Researcher: The target is a DUF218 domain-containing protein from Bacteroidota, possibly just one domain of it. The site of interest spans helices, a short strand and neighbouring loops.

The target sequence is MKTIKFLIYIGISWFSIHELYTIFDGIFSQPQKSEFAIIFGNTVNEDGTLSRRLEERVKKGLELYKSNTVEKLFVSGGLGKEGHYEGQKMAEYLIHKGVPANAIFIDDEGNTSWLTALNFKKQFPNCKSVVVVSQFYHITRSKLAFRKIDIDQVSGASPNYFEWRDLYGLFREFFGFYKYYFILSFDH

The starting binder, a nanobody, is QVQLVESGGGLVQAGGSLRLSCAASGFTFSIYMEAWYRQAPGKEREWVAAIDREEDVKRYADSVKGRFTISRDNAKNTVYLQMNSLKPEDTAVYYCNVITRRRGYLLDSYWGQGTQVTVSA

Modeller: The structures and binding effects are all computed estimates, untested by experiment. Each design makes substitutions in the parent, the best binder so far. Numbering runs sequentially along each chain, not by an antibody scheme.

Researcher: True or false: changing tyrosine 105 to tryptophan and serine 109 to arginine weakens binding.

Modeller: True, predicted binding is weaker. These add bulk and positive charge to the CDR3 loop, but neither this design nor the starting nanobody can be placed reliably on the target, so contacts offer no explanation.

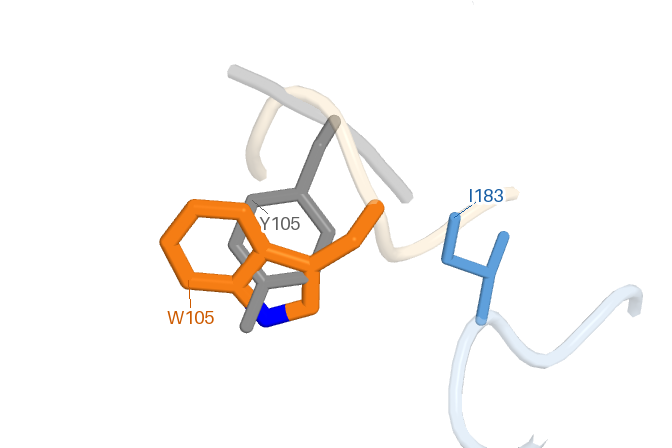
Tyrosine 105 to tryptophan near target Ile183, with the parent overlaid on the new pose, the old side chain gray, the new orange and the target blue. In every panel, a dashed line is a polar contact in that particular model; the text counts only contacts that most of the models share.

Researcher: Is binding enhanced by tyrosine 105 to asparagine with leucine 107 to threonine?

Modeller: No, it is predicted to diminish. Both CDR3 side chains become smaller and more polar. Losing hydrophobic surface may matter, though the binding geometry remains uncertain.

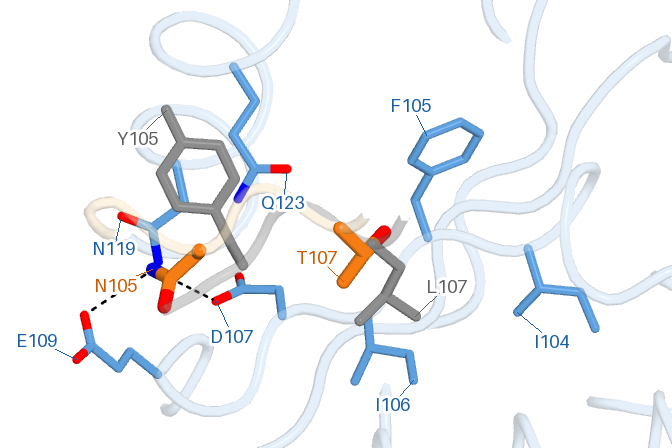
Tyrosine 105 to asparagine and leucine 107 to threonine near target Phe105 and Ile106, with the parent overlaid.

Researcher: Give a verdict on tyrosine 32 to serine with glutamate 55 to lysine: tighter, looser or the same?

Modeller: About the same in the predictions, so the parent stays. This design does take a defined position, with Ser32 in CDR1 grazing target Gln88 and Lys55 in CDR2 resting against target Gly83, but that brings no clear gain.

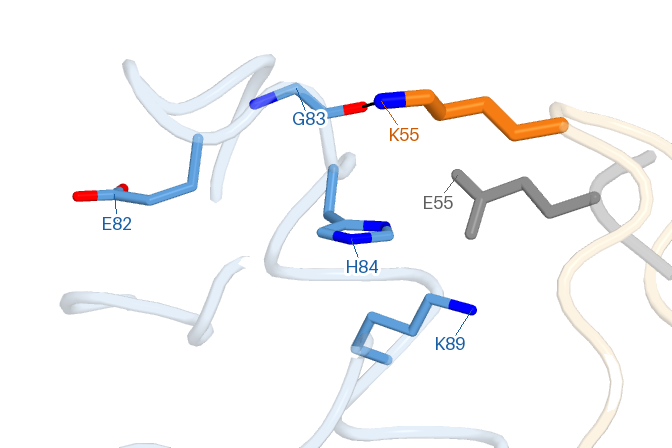
Glutamate 55 to lysine near target Gly83, His84 and Lys89.

Researcher: Claim: a design with tyrosine 32 to glycine and arginine 101 to serine binds about as well as the parent. True or false?

Modeller: False; it is expected to bind worse. CDR1 loses an aromatic ring and CDR3 a positive charge, and their effects cannot be separated.

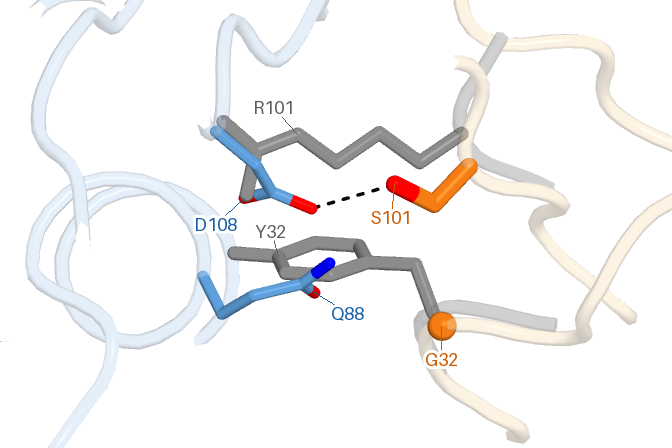
Tyrosine 32 to glycine and arginine 101 to serine near target Gln88 and Asp108, with the parent overlaid.

Researcher: How does leucine 107 to tyrosine look?

Modeller: Poor; modelled binding deteriorates. A larger ring with a hydroxyl may suit this CDR3 position less than a branched hydrocarbon, though there are no dependable contacts to confirm it.

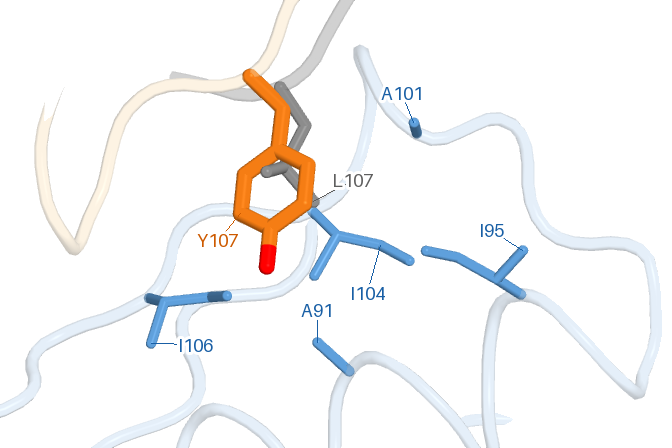
Leucine 107 to tyrosine near target Ala101, Ile104 and Ile106.

Researcher: True or false: tyrosine 32 to asparagine with leucine 107 to threonine makes a weaker binder.

Modeller: True, it is computed to be weaker. Small polar groups replace side chains able to bury more surface, but with the placement unresolved, neither can be singled out.

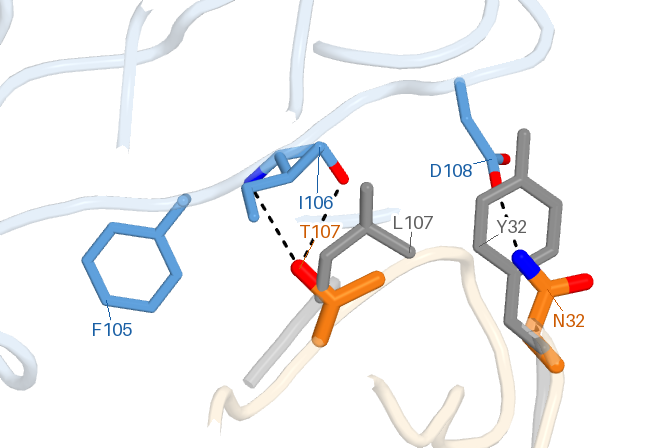
Tyrosine 32 to asparagine and leucine 107 to threonine near target Phe105, Ile106 and Asp108, with the parent overlaid.

Researcher: Does leucine 107 to arginine enhance binding?

Modeller: No, predicted binding diminishes, again without a reliable pose. Since tyrosine and arginine each do worse alone, I infer that this position prefers a moderately sized, nonpolar side chain.

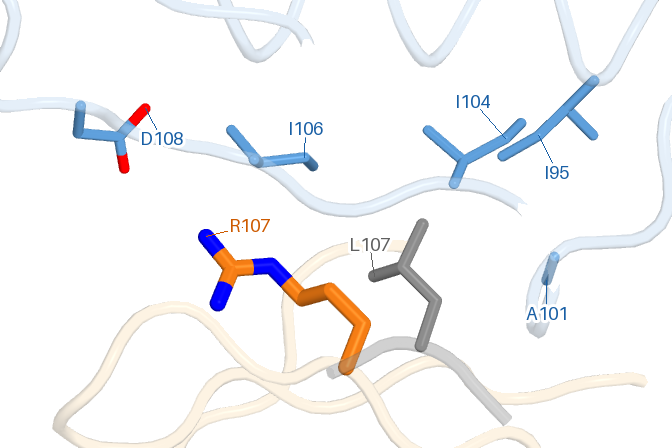
Leucine 107 to arginine near target Ile95, Ile104 and Ile106.

Researcher: Your verdict on arginine 101 to histidine: tighter, looser or the same?

Modeller: Looser, by prediction. Histidine is shorter and mostly neutral, so CDR3 may need reach or positive charge here. That is an inference from chemistry alone.

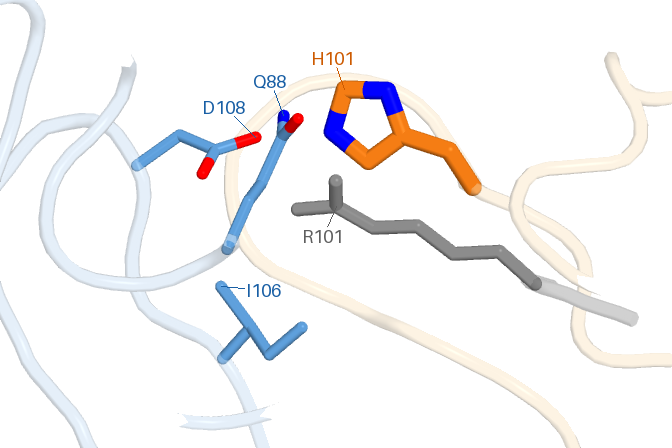
Arginine 101 to histidine near target Gln88, Ile106 and Asp108.

Researcher: Claim: methionine 33 to phenylalanine with arginine 101 to glutamine leaves binding about equal. True or false?

Modeller: False; modelled binding is worse, with no settled geometry. Removing the charge of binder Arg101 again accompanies a loss, although the rigid ring added to CDR1 could also contribute.

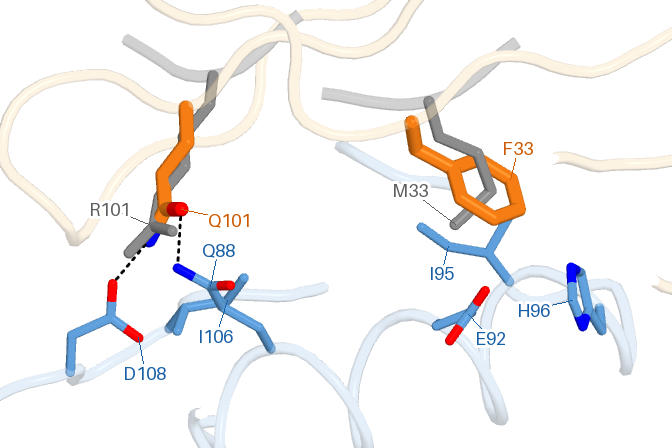
Methionine 33 to phenylalanine and arginine 101 to glutamine near target Glu92, Ile95 and Asp108.

Researcher: How does aspartate 52 to serine look?

Modeller: Unremarkable, with predicted binding essentially unchanged, so it is not kept. CDR2 loses a negative charge, but neither pose is certain enough to show why that makes so little difference.

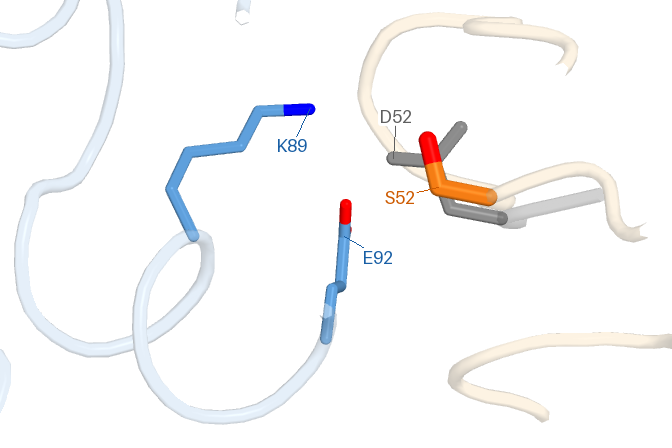
Aspartate 52 to serine near target Lys89 and Glu92.

Researcher: True or false: tyrosine 32 to threonine weakens binding.

Modeller: True, it is expected to weaken. This isolates position 32 and suggests that the large ring is useful, though no trustworthy contacts show how. The starting nanobody remains the parent.

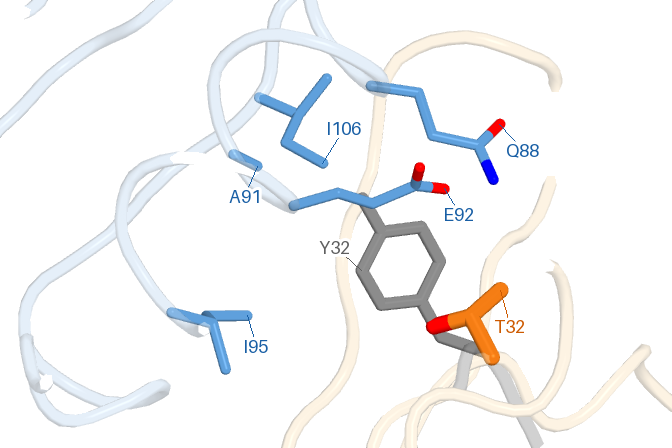
Tyrosine 32 to threonine near target Gln88, Glu92 and Ile106.

Researcher: Is binding enhanced by glutamate 54 to arginine?

Modeller: Yes, predicted binding is enhanced, and this becomes the parent. The nanobody now has a well-defined pose, in which Arg54 in CDR2 lies against target Tyr85 and Gln88, hydrogen-bonds to that glutamine and forms a salt bridge with target Asp108. Reversing the charge plausibly turns repulsion from that aspartate into attraction.

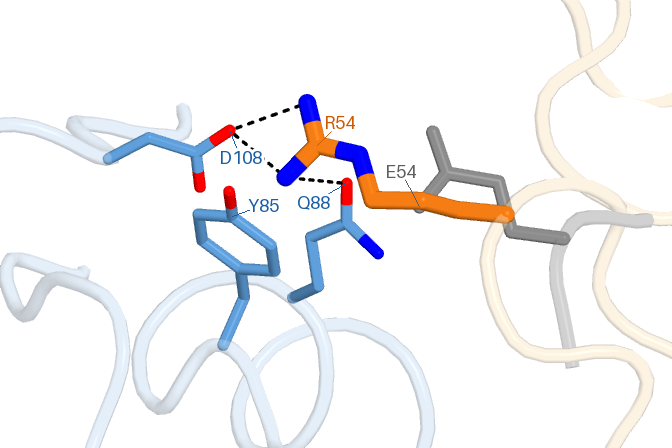
Glutamate 54 to arginine near target Tyr85, Gln88 and Asp108.

Researcher: Tighter, looser or the same for arginine 54 to aspartate with tyrosine 105 to phenylalanine?

Modeller: Far looser in the predictions, and the defined pose is lost. Aspartate cannot replace the arginine's salt bridge to target Asp108. In the parent, binder Tyr105 contacts target Phe105 and Gln123 and shares a backbone-to-backbone hydrogen bond with target Ile106. Phenylalanine could in principle keep those contacts, so the charge reversal is the likelier cause, though it is not isolated.

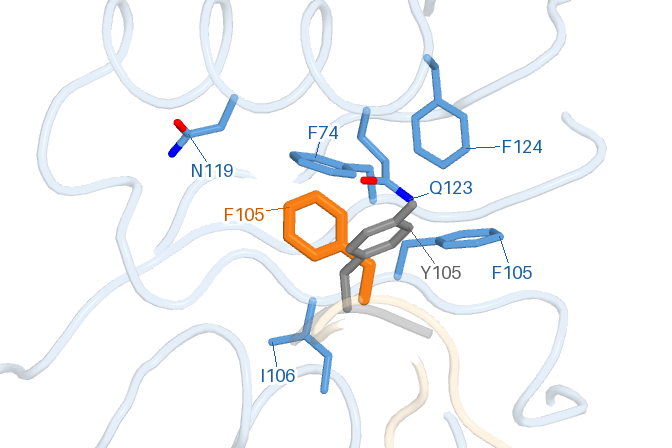
Tyrosine 105 to phenylalanine near target Phe105, Ile106 and Gln123.

Researcher: Claim: glutamate 55 to serine gives about the same binding as the parent. True or false?

Modeller: False; computed binding is far worse. Binder Glu55 lies against target His84, hydrogen-bonds to it and to the backbone of target Tyr85, and forms a salt bridge with target Lys89. With serine the placement becomes uncertain, probably because a short, neutral group cannot sustain that network. The earlier design with lysine here had no established network to lose.

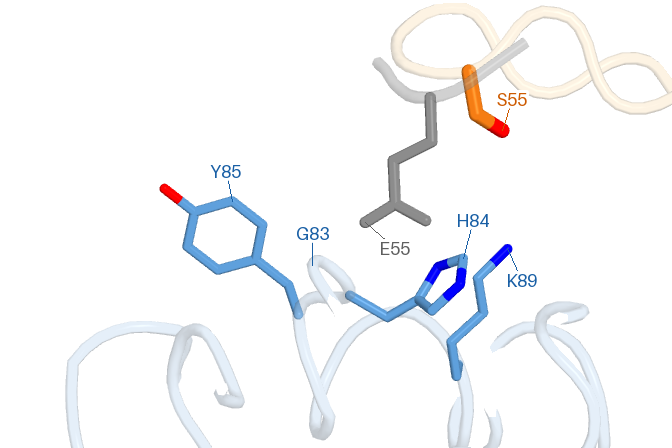
Glutamate 55 to serine near target His84, Tyr85 and Lys89.

Researcher: How does methionine 33 to leucine with valine 57 to isoleucine look?

Modeller: Very promising: predicted binding improves greatly, and both are carried forward. Binder Val57 only brushes target Asp47, His84 and Lys89, whereas the larger Ile57 settles against that histidine. Binder Leu33 keeps methionine's contact with target Glu92 but loses the one with Ile95. Closer CDR2 packing and a less flexible CDR1 side chain may both help, though these modest changes do not fully explain so large a gain.

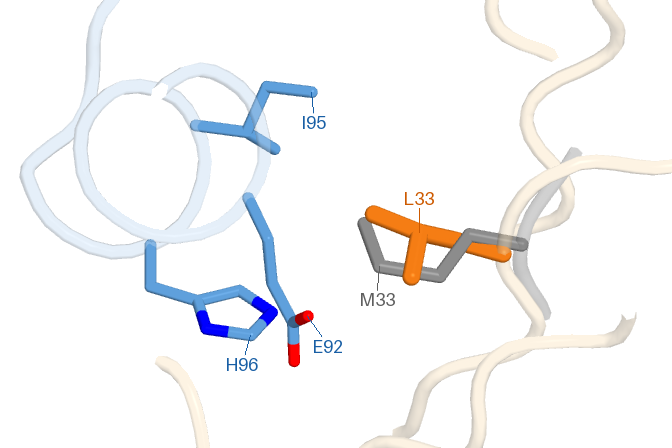
Methionine 33 to leucine near target Glu92, Ile95 and His96.

Researcher: True or false: tyrosine 32 to proline with leucine 33 to glutamate weakens binding.

Modeller: True, it is modelled as far weaker, with no dependable pose. The parent's Tyr32 sits against target Gln88 and Ile106 and hydrogen-bonds to the backbone of target Gln88 and Glu92. Proline removes that side chain and constrains the loop, while binder Glu33 would bring a like charge beside target Glu92. Either could be responsible.

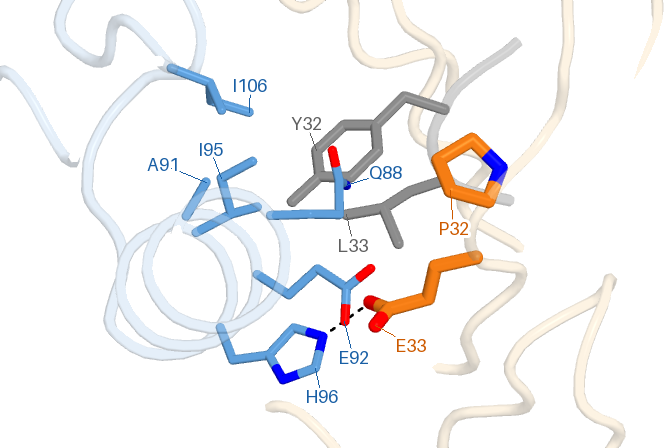
Tyrosine 32 to proline and leucine 33 to glutamate near target Gln88, Glu92 and Ile106.

Researcher: Is binding enhanced by tyrosine 32 to phenylalanine with aspartate 52 to serine?

Modeller: No, it is predicted to fall sharply. Binder Phe32 still packs against the target but, lacking the hydroxyl, loses the hydrogen bonds to its backbone. Binder Ser52 gives up the salt bridge to target Lys89 and only skims Gln88 and Glu92. Elsewhere, binder Leu33 gains contact with target Ile95, but binder Ile57 leaves target His84, and binder Trp47 and Arg101 lose hydrogen bonds to target His96 and Gln88, respectively. The serine was neutral earlier, but in a parent with no defined pose, so either substitution may matter here.

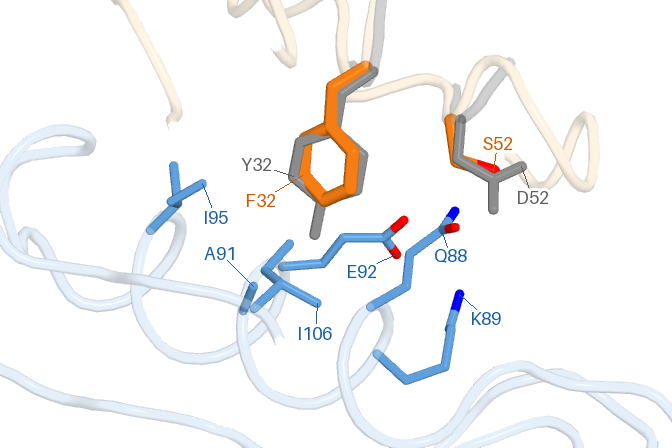
Tyrosine 32 to phenylalanine and aspartate 52 to serine near target Gln88, Lys89 and Glu92.

Researcher: Give a verdict on glutamate 55 to aspartate with isoleucine 99 to valine: tighter, looser or the same?

Modeller: Tighter, by prediction, and both are kept. Binder Asp55 retains the packing and hydrogen bond with target His84 and the salt bridge with Lys89, but loses the bond to the target's Tyr85 backbone. In CDR3, Ile99 rests on target Ala101, whereas Val99 only grazes target Ile95 and Ala101. Binder Asp52 gains a hydrogen bond to target Gln88. The shorter side chains may let the loops seat better, but neither earns the credit alone.

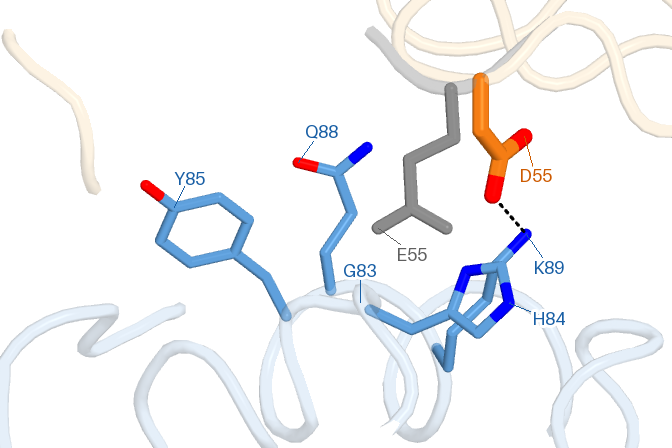
Glutamate 55 to aspartate near target His84, Tyr85 and Lys89.

Researcher: Which design is best overall?

Modeller: That last one, predicted to bind far better than the start. It combines methionine 33 to leucine, glutamate 54 to arginine, glutamate 55 to aspartate, valine 57 to isoleucine and isoleucine 99 to valine.

Its sequence is QVQLVESGGGLVQAGGSLRLSCAASGFTFSIYLEAWYRQAPGKEREWVAAIDRRDDIKRYADSVKGRFTISRDNAKNTVYLQMNSLKPEDTAVYYCNVVTRRRGYLLDSYWGQGTQVTVSA

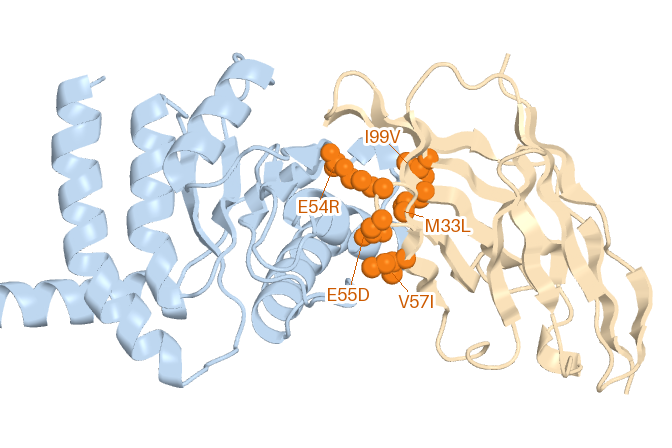
The final complex, with the target pale blue, the binder pale orange and side chains that differ from the start as orange spheres.

Researcher: What does this target want from a binder?

Modeller: The predictions favor matched charges: arginines at binder positions 54 and 101 to engage target Asp108 and Gln88, and acids at 52 and 55 to pair with target Lys89. In CDR1 they favor Tyr32, whose ring packs while its hydroxyl reaches the target's helical backbone, and nonpolar Leu33 against target Glu92 and Ile95.

In CDR3, Tyr105, Leu106 and Leu107 cover the target's hydrophobic strand from Ile104 to Ile106. Binder Trp47 meets target His96, and binder Arg59 bonds to the backbone of target Asp47 and Gly48, though no design varies those two binder residues.

The predictions argue against an acid at binder position 54, serine at 55, tyrosine or arginine at 107, and giving up Arg101 or Tyr32.